Interface changes in a minibinder against an AcrR family regulator

The target was an AcrR family transcriptional regulator from Actinopolymorpha, and the sequence used may represent a single domain. Its site comprised a largely hydrophobic surface formed by several helices, bordered by loops bearing prolines and acidic residues. All structures and effects on binding described here were inferred by computation, and none was observed experimentally.

Target sequence: MSRSRSELLLDAAISVVAESGLRGLTHRAVDARAEVPSGSTSYYFRTRAALLHGLLGRLLDLDERDTTRLGEAQPDATEQDRAEPPEPPTSPDLDTLTDAWTRLFQYWLGPGRERLRARYALYLEGRHHPELREMLDTASARIVAGAEQFLTAVGAPAPERDAPFLIALLDGILYDQVIRADPPADGAELRRRIEVVLRAVWRPAPPEAESAVE

Starting binder sequence, 91 residues: DDDDFEFTEEEKERMRRIFGEENFNKVMELLRQLRALAEEDDDDDDIEDEYRFIVRALRYLIEKPGDGSPYFVQFLLLYIIAVIAKRRRRR

Structure prediction before any mutation:
Amino acid sequence: MSRSRSELLLDAAISVVAESGLRGLTHRAVDARAEVPSGSTSYYFRTRAALLHGLLGRLLDLDERDTTRLGEAQPDATEQDRAEPPEPPTSPDLDTLTDAWTRLFQYWLGPGRERLRARYALYLEGRHHPELREMLDTASARIVAGAEQFLTAVGAPAPERDAPFLIALLDGILYDQVIRADPPADGAELRRRIEVVLRAVWRPAPPEAESAVE
Amino acid sequence: DDDDFEFTEEEKERMRRIFGEENFNKVMELLRQLRALAEEDDDDDDIEDEYRFIVRALRYLIEKPGDGSPYFVQFLLLYIIAVIAKRRRRR
């Protein structure tokens, strides 16, 4: 899939922020990183605010695409899938949820690591920019709302209370691994940490009464 | 095929509006795969329970959409994929 010129510049901006933080982000730094003529980034993003808004939008878009693309582990990917143990009777299964989140985290802490660094730099430094702070707050609220809807659907006992804690705890794992650890924790340790988090807010037997419509 | 039974055309259009054409197509494809797995082993109550759970979660979303709905869909996609991966077996 080909990228537009503006997407190419925003990906370069992600790399600049990942390496040098928000203070290193300038139109000239992006031009240099993307190996494009001087002035190219200014043509597409006339102001620093426009560049920052574009950058955050690109990060959010790429994160959303990663979730979808990890699910495209091809049935005909020429390699056989690993063993599929018997599934427990109740749904959703905590073991299955833990496996799903572990796969996503492994991608983010491996190929996606640069984007994670940029995201955390934006969250830590971006509150000095009123317009970016509003975008960050809105994005966070939307993620928490999605978690709350999911916890409600699965019958968790306190979705409104626990959704922000679930997201904060998962971010804590990622932040620790991005900031301190290199390389990332191995899959077994990562899975164990994710399971602890999910167990804190999850119950294995959702009530059927939560279905409102037939 | 299998979506003709589970969701009306109106419900499918609502799903498209809520989380977009690409995510809608992926959800429907994964549901088809999950149903095929359930039909291969008609005594597997666990996979039937997972299928029914996923359909129920989607109906909840259709009826109560919100600003977080795209992320709810992403969480659900992750789960469906993990269910299918666990159940995939060669014969």
């Amino acid at each position: 899939m080909s990228r537009s010129r503006s997407e190419l510049l925003l990906d370069a901006a992600i790399s600049v922020v990942a390496e040098s933080g928000l203070r290193g982000l300038t139109h000239r730094a992006v031009d240099a990183r993307a190996e494009v003529p001087s002035g190219s980034t200014s043509y597409y993003f006339r102001t620093r605010a426009a560049l920052l808004h574009g950058l955050l939008g690109r990060l959010l878009d790429l994160d959303e695409r990663d979730t979808t693309r990890l699910g495209e582990a091809q049935p005909d990917a020429t390699e056989q899938d690993r063993a599929e143990p018997p599934e427990p009777p109740t749904s959703p299964d905590l073991d299955t949820l833990t496996d799903a989140w572990t796969r996503l985290f492994q991608y983010w802490l491996g190929p996606g690591r640069e984007r994670l660094r940029a995201r955390y730099a934006l969250y830590l430094e971006g509150r000095h920019h009123p317009e970016l702070r509003e975008m960050l707050d809105t994005a966070s609220a939307r993620i928490v709302a999605g978690a709350e809807q999911f916890l409600t659907a699965v019958g968790a006992p306190a979705p409104e209370r626990d959704a922000p804690f679930l997201i904060a705890l998962l971010d804590g794992i990622l932040y620790d691994q991005v900031i301190r650890a290199d390389p990332p924790a191995d899959g077994a340790e990562l899975r164990r940490r994710i399971e602890v988090v999910l167990r804190a807010v999850w119950r294995p037997a959702p009530p059927e009464a939560e279905s409102a419509v037939e | 095929d299998d979506d003709d039974f589970e969701f009306t055309e109106e419900e499918k259009e609502r799903m498209r509006r809520i989380f977009g054409e690409e995510n809608f197509n992926k959800v429907m494809e994964l549901l088809r795969q999950l149903r095929a797995l359930a039909e291969e082993d008609d005594d597997d109550d666990d996979i039937e329970d997972e299928y029914r759970f996923i359909v129920r979660a989607l109906r909840y979303l259709i009826e109560k959409p919100g600003d977080g709905s795209p992320y709810f869909v992403q969480f659900l996609l992750l789960y469906i994929i993990a269910v299918i991966a666990k159940r995939r077996r060669r014969r």

Target residues are labelled as such throughout, and all others belong to the binder. The starting design, which served as the initial reference, engaged mainly through its fourth helix. There, Tyr71, Phe72, Phe75, Leu78 and Tyr79 packed against the site, while Lys86 formed salt bridges with target Asp93 and Asp95. The third helix contributed Phe53 and Tyr60.

Trial 1 put methionine in place of Glu63 and asparagine in place of Tyr79. The modelled interface deteriorated sharply, and the binder could not be placed reliably. Glu63, in the third helix, had made no steady contact, whereas Tyr79 had packed against target Pro92, Thr96 and Leu97 and hydrogen-bonded to the backbone of target Asp93. Asparagine was probably too short and polar to do the same, although the two changes were not separated.

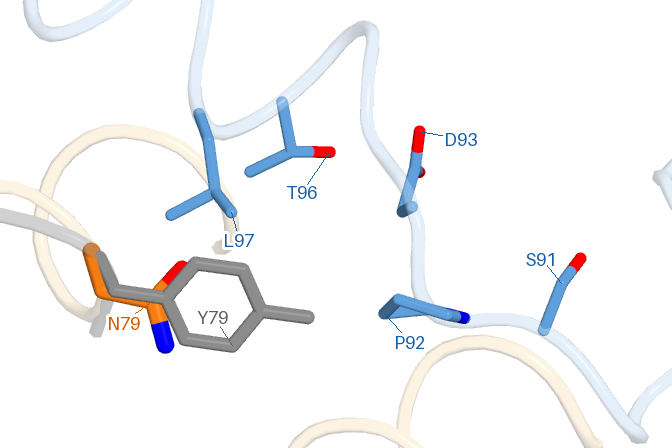
Asparagine (new side chain, orange) in place of Tyr79 (old side chain, gray), with target Pro92, Asp93, Thr96 and Leu97 (blue). Only one of the repeated predictions is pictured each time, with dashes for its possible hydrogen bonds; the description keeps to bonds found in a majority of the models.

Trial 2, with lysine in place of Arg87 and tyrosine in place of Arg88, was less likely to bind, by the model. Neither arginine, late in the fourth helix, had held a steady contact, and of the replacements only the tyrosine grazed the target, at its Pro75. Tyr60 and Ser69 gained contacts, but these may not have offset a lost hydrogen bond between the Lys64 backbone and target Gln149.

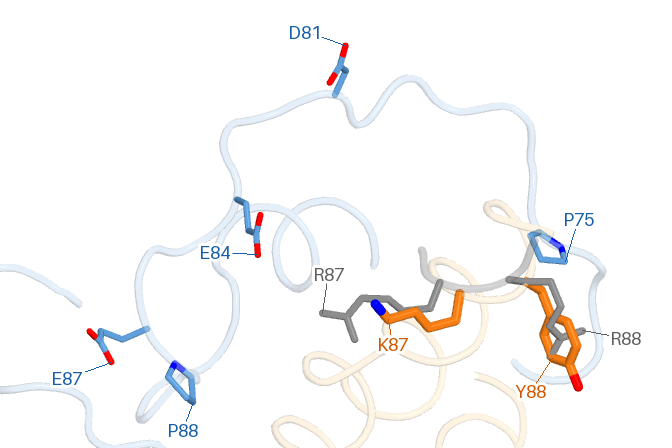
Lysine in place of Arg87 and tyrosine in place of Arg88, with target Pro75, Asp81, Glu84 and Glu87.

Trial 3 introduced arginine in place of Glu63, and the modelled interface deteriorated. No dependable binding arrangement emerged. Since the glutamate had lacked a steady partner on the target, direct contacts did not explain the cost of reversing its charge.

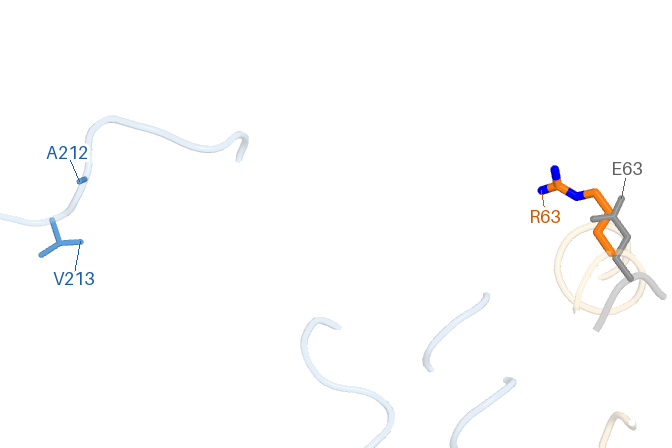
Arginine in place of Glu63, with target Ala212 and Val213.

In trial 4, serine in place of Glu50 left the modelled interface about as good as before, and the reference was retained. This third-helix glutamate had only brushed target Pro92 and Asp93, so little was apparently lost when the shorter serine made no lasting contact.

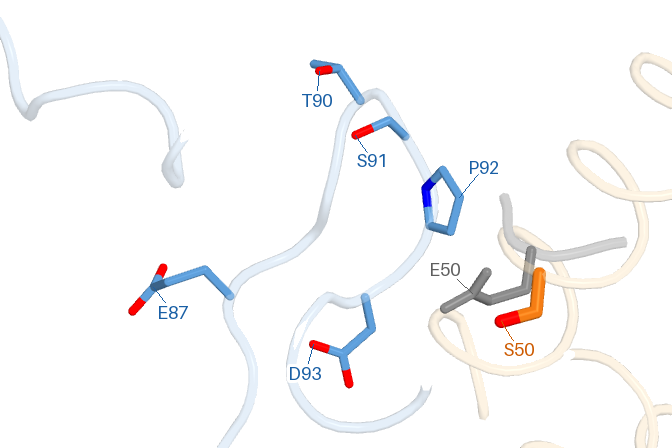
Serine in place of Glu50, with target Ser91, Pro92 and Asp93.

Trial 5 combined arginine in place of Phe75 with isoleucine in place of Leu76. By the model, the variant was far less likely to bind, and its position was uncertain. Phe75 had nestled among target Trp101, Gly146, Ala147 and Phe150, while Leu76 had merely skimmed the last of these. Forcing a charge into that nonpolar hollow was the likelier cause, though a contribution from isoleucine could not be excluded.

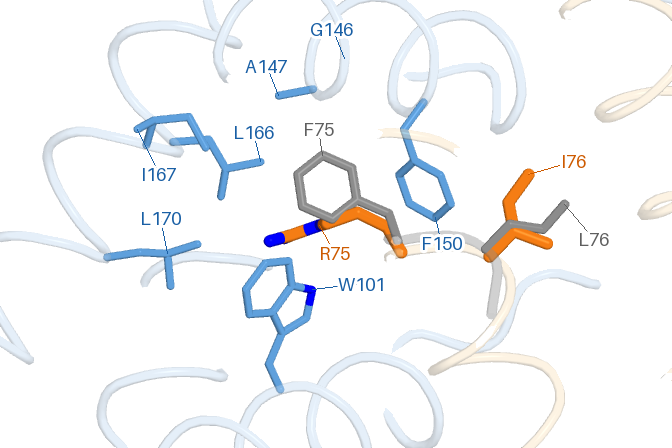
Arginine in place of Phe75 and isoleucine in place of Leu76, laid onto the earlier design's pose, with target Trp101, Gly146, Ala147 and Phe150.

With proline in place of Asp49 and leucine in place of Arg88 in trial 6, the modelled interface deteriorated. The binder had no reliable placement, although Asp49 had only grazed target Pro89 and Arg88 had been without a steady partner. Proline may have disturbed the third helix, but the contacts did not establish a cause.

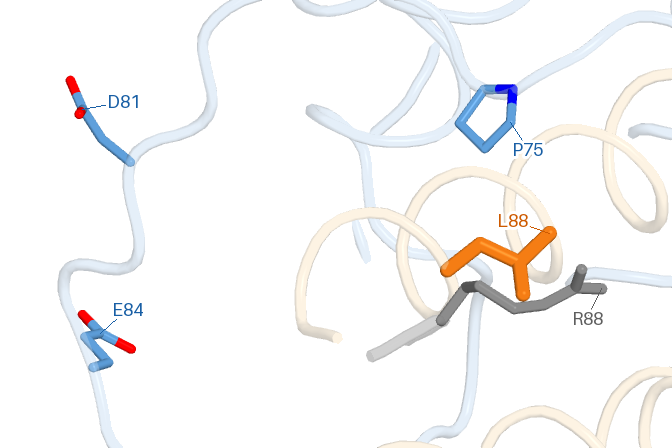
Leucine in place of Arg88, with target Pro75, Asp81 and Glu84.

Trial 7 put leucine in place of Tyr60 and valine in place of Leu78. The modelled interface improved, and both changes entered the reference. Position 60 shifted from target Thr152 to target Ala153, which Phe53 now also contacted. The smaller Val78 kept target Ala100 and Trp101 but gave up target Thr67 and Leu104. Better nonpolar packing around target Ala153 may have outweighed that loss, but neither change was tested alone.

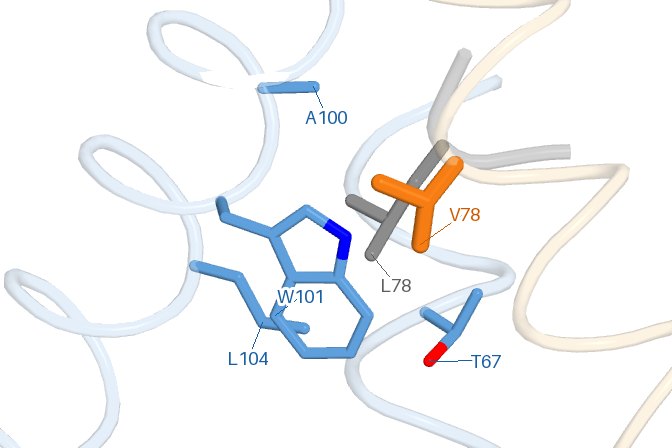
Valine in place of Leu78, with target Thr67, Ala100, Trp101 and Leu104.

Trial 8, with tyrosine in place of Asp49 and proline in place of Gly68, was much less likely to bind, by the model. In the reference, the Asp49 backbone hydrogen-bonded to target Ser91. Tyrosine instead lay against target Pro89 and Thr90 and bonded to the former's backbone. Gly68, at the start of the fourth helix, had lightly touched target Arg142, Ala145, Gly146 and Gln149, and proline kept only the last. Despite gains at Ala57 and Ser69, contacts were lost at Leu60, Lys64 and Gln74, suggesting that the binder had shifted unfavorably.

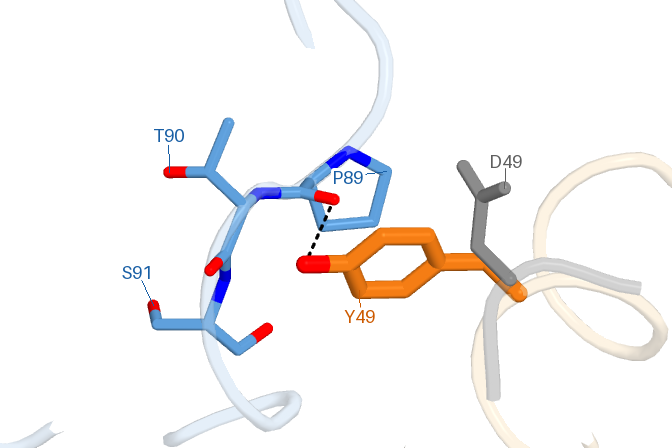
Tyrosine in place of Asp49, with target Pro89, Thr90 and Ser91.

Trial 9 introduced glycine in place of Pro65 and alanine in place of Leu76. The modelled interface deteriorated severely, leaving no trustworthy arrangement. Pro65, in the loop before the fourth helix, had only brushed target Gln149, and Leu76 had no steady target contact in this reference. A looser loop or poorer packing within the binder was therefore more plausible than a direct loss at the interface.

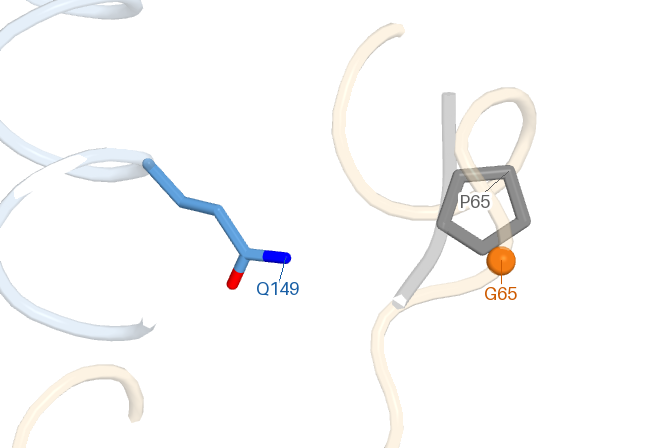
Glycine in place of Pro65, with target Gln149.

In trial 10, phenylalanine in place of Arg88 made the design less likely to bind, by the model. Neither side chain engaged the target steadily, and Lys26 gained packing against target Thr68, so the contacts did not account for the decline. An exposed positive charge may suit the acidic target loop nearby better than an aromatic ring.

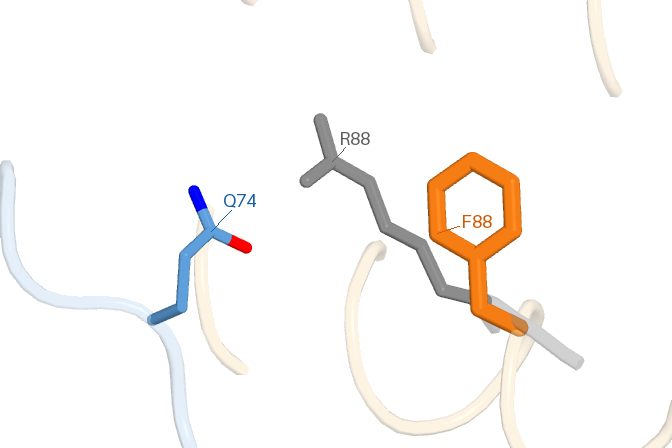
Phenylalanine in place of Arg88, with target Gln74.

Trial 11 put tyrosine in place of Phe53, and the modelled interface deteriorated greatly. Phenylalanine had rested against target Pro92, Ala153 and Val154. Tyrosine hydrogen-bonded to the backbones of the latter two but no longer packed against the valine. Leu60 also lost target Ala153, while Leu77 gained target Thr67. Accommodating the hydroxyl seemingly cost more in nonpolar fit than the new bonds returned.

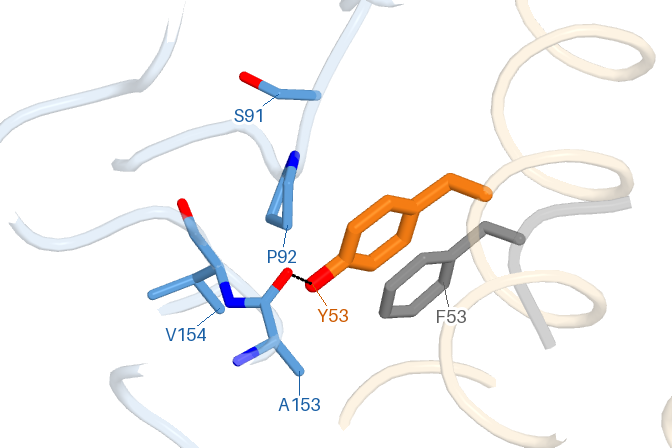
Tyrosine in place of Phe53, with target Pro92, Ala153 and Val154.

Trial 12 paired glutamate in place of Leu61 with leucine in place of Gln74. The variant was far less likely to bind, by the model, and could not be positioned with confidence. Leu61, in the third helix, had skimmed target Gln149, and Gln74 had lain against target Glu64 and Thr67. Either a new charge at position 61 or a nonpolar group facing those polar residues could have been responsible.

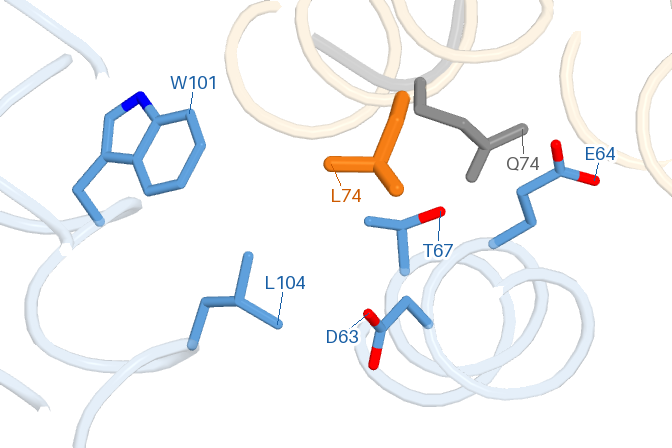
Leucine in place of Gln74, with target Asp63, Glu64 and Thr67.

With glycine in place of Leu61 in trial 13, the modelled interface improved greatly, and the variant became the reference. Glycine touched target Gln149 as lightly as leucine had, and the only added contact was the distant Arg89 against target Gln80. Removing bulk may have let the binder's helices settle differently, but the contacts did not explain so large a gain.

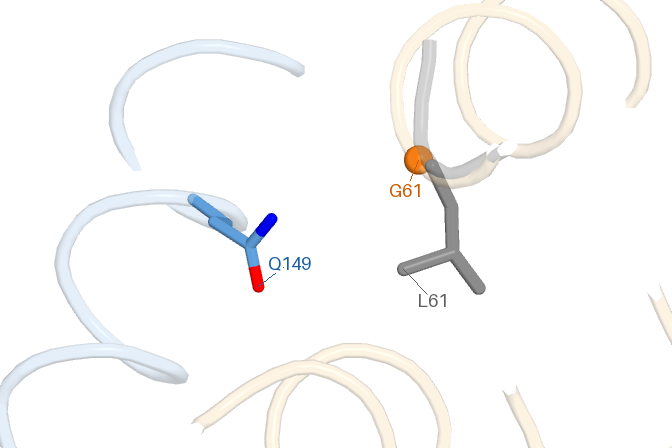
Glycine in place of Leu61, with target Gln149.

Trial 14 introduced leucine in place of Val78 and arginine in place of Ala85. By the model, this design was more likely to bind, and both changes were carried forward. Valine had contacted target Leu70, Ala100 and Trp101; the restored leucine kept the latter two and again reached target Thr67 and Leu104. Where Ala85 had made no steady contact, arginine formed a salt bridge with target Glu79, hydrogen-bonded to the backbone of target Ala73 and packed against target Pro75 and Arg103. Together these gains apparently outweighed the like charge of target Arg103 and contacts lost at Gln74, Ile81 and Arg89, though each change's share was unknown.

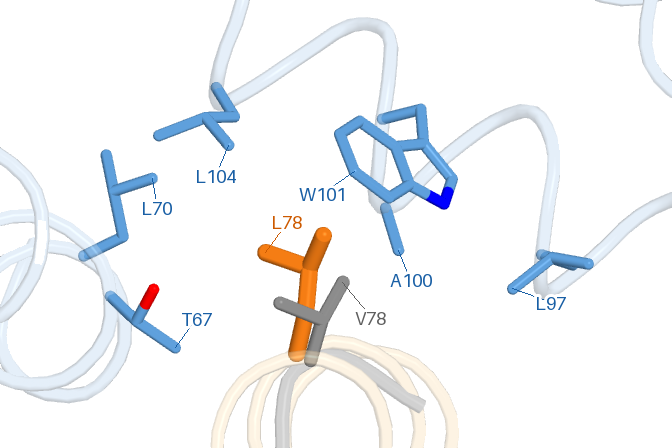
Leucine in place of Val78, with target Thr67, Leu70, Ala100, Trp101 and Leu104.

Trial 15 put glutamate in place of Ser69 and arginine in place of Tyr79. The modelled interface deteriorated sharply, with no reliable placement. Ser69 had only grazed target Gln149, whereas Tyr79 had still held its packing and its hydrogen bond to the backbone of target Asp93. A flexible, charged chain probably substituted poorly for the ring, although the glutamate may also have contributed.

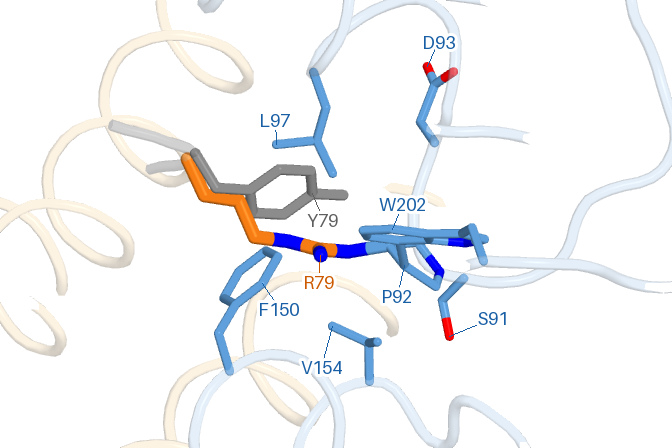
Arginine in place of Tyr79, with target Pro92, Asp93, Leu97 and Phe150.

Trial 16, with arginine in place of Leu77, was about as likely to bind as the reference, by the model, and was not adopted. The fourth-helix leucine had scarcely reached target Thr67, while arginine packed against it and hydrogen-bonded to target Thr68. Such a bond at the edge of a site competes with water and may have added little.

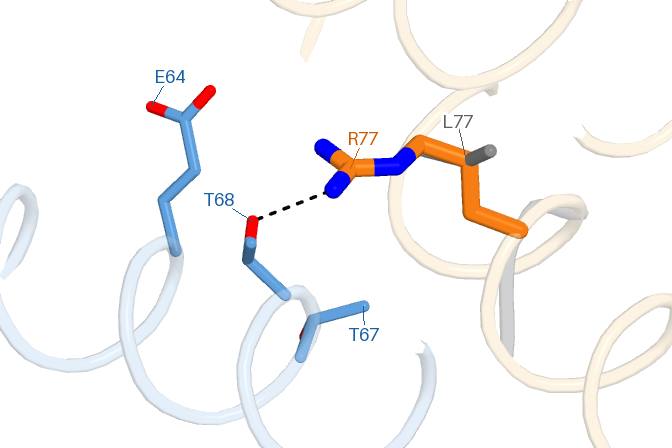
Arginine in place of Leu77, with target Glu64, Thr67 and Thr68.

Trial 17 combined alanine in place of Asp49 with arginine in place of Leu77. The modelled interface neither improved nor deteriorated appreciably, so the reference stood. Position 49 traded a light touch on target Ser91 for packing against target Pro89, and Arg77 again bonded to target Thr68. Hydrogen bonding to target Gln149 passed from Lys64 to Gly61 and Ser69, Ala57 gained target Ala153, and Glu50 lost a bond to target Ser91. These exchanges appeared to cancel.

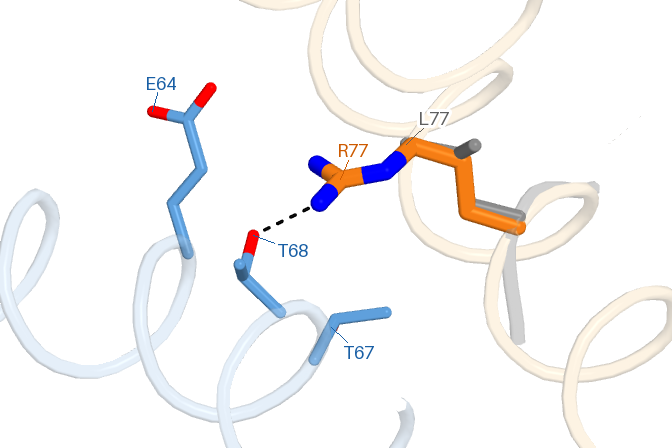
Arginine in place of Leu77, shown with target Glu64, Thr67 and Thr68.

In trial 18, tyrosine in place of Gly68 and isoleucine in place of Tyr79 made the design far less likely to bind, by the model. No dependable complex was obtained. A ring at position 68 may have crowded the target helix that glycine had approached, and isoleucine lacked the hydroxyl for bonding to the backbone of target Asp93. Either change could have driven the result.

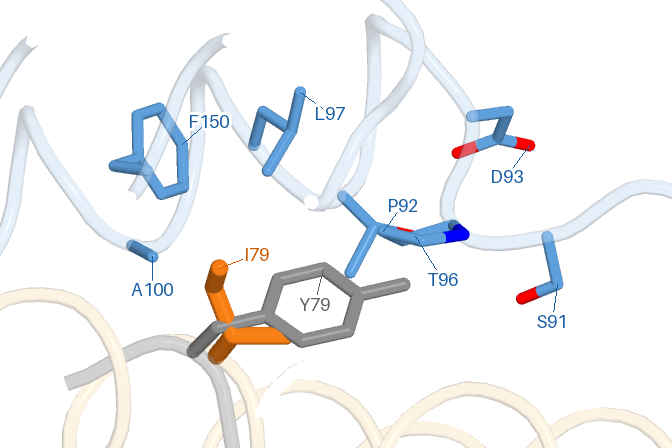
Isoleucine in place of Tyr79, with target Pro92, Asp93, Thr96 and Leu97.

The best design overall came from trial 14. By the model, it was far more likely to bind than the start, and its interface was predicted with confidence. It carried leucine in place of Tyr60, glycine in place of Leu61 and arginine in place of Ala85, with position 78 restored to leucine.

Final binder sequence: DDDDFEFTEEEKERMRRIFGEENFNKVMELLRQLRALAEEDDDDDDIEDEYRFIVRALRLGIEKPGDGSPYFVQFLLLYIIAVIRKRRRRR

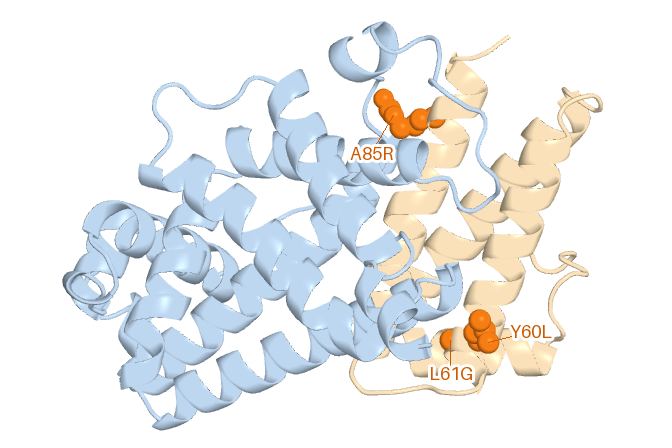
The whole final complex, with the target in pale blue, the binder in pale orange and side chains that differ from the start as orange spheres.

Overall, the predictions favored a hydrophobic face on the fourth helix, with aromatic rings at positions 71, 72 and 75, leucine or valine at 78 and tyrosine at 79, covering the surface around target Trp101 and Phe150. Beside it, they favored phenylalanine at 53 and glycine at 61, along with leucine at 60, which was tested only in combination. At the rim, the preferred design had a polar Gln74 and long, positive side chains at 85 and 86, paired with target Glu79, Asp93 and Asp95.

The predictions argued against tyrosine at 53, arginine at 63 and phenylalanine in place of Arg88. Paired changes also cautioned, less conclusively, against charge at 61 or 75, replacing Tyr79, enlarging Gly68, and trimming Pro65 or Leu76. An extra peripheral hydrogen bond from position 77 brought no clear predicted benefit.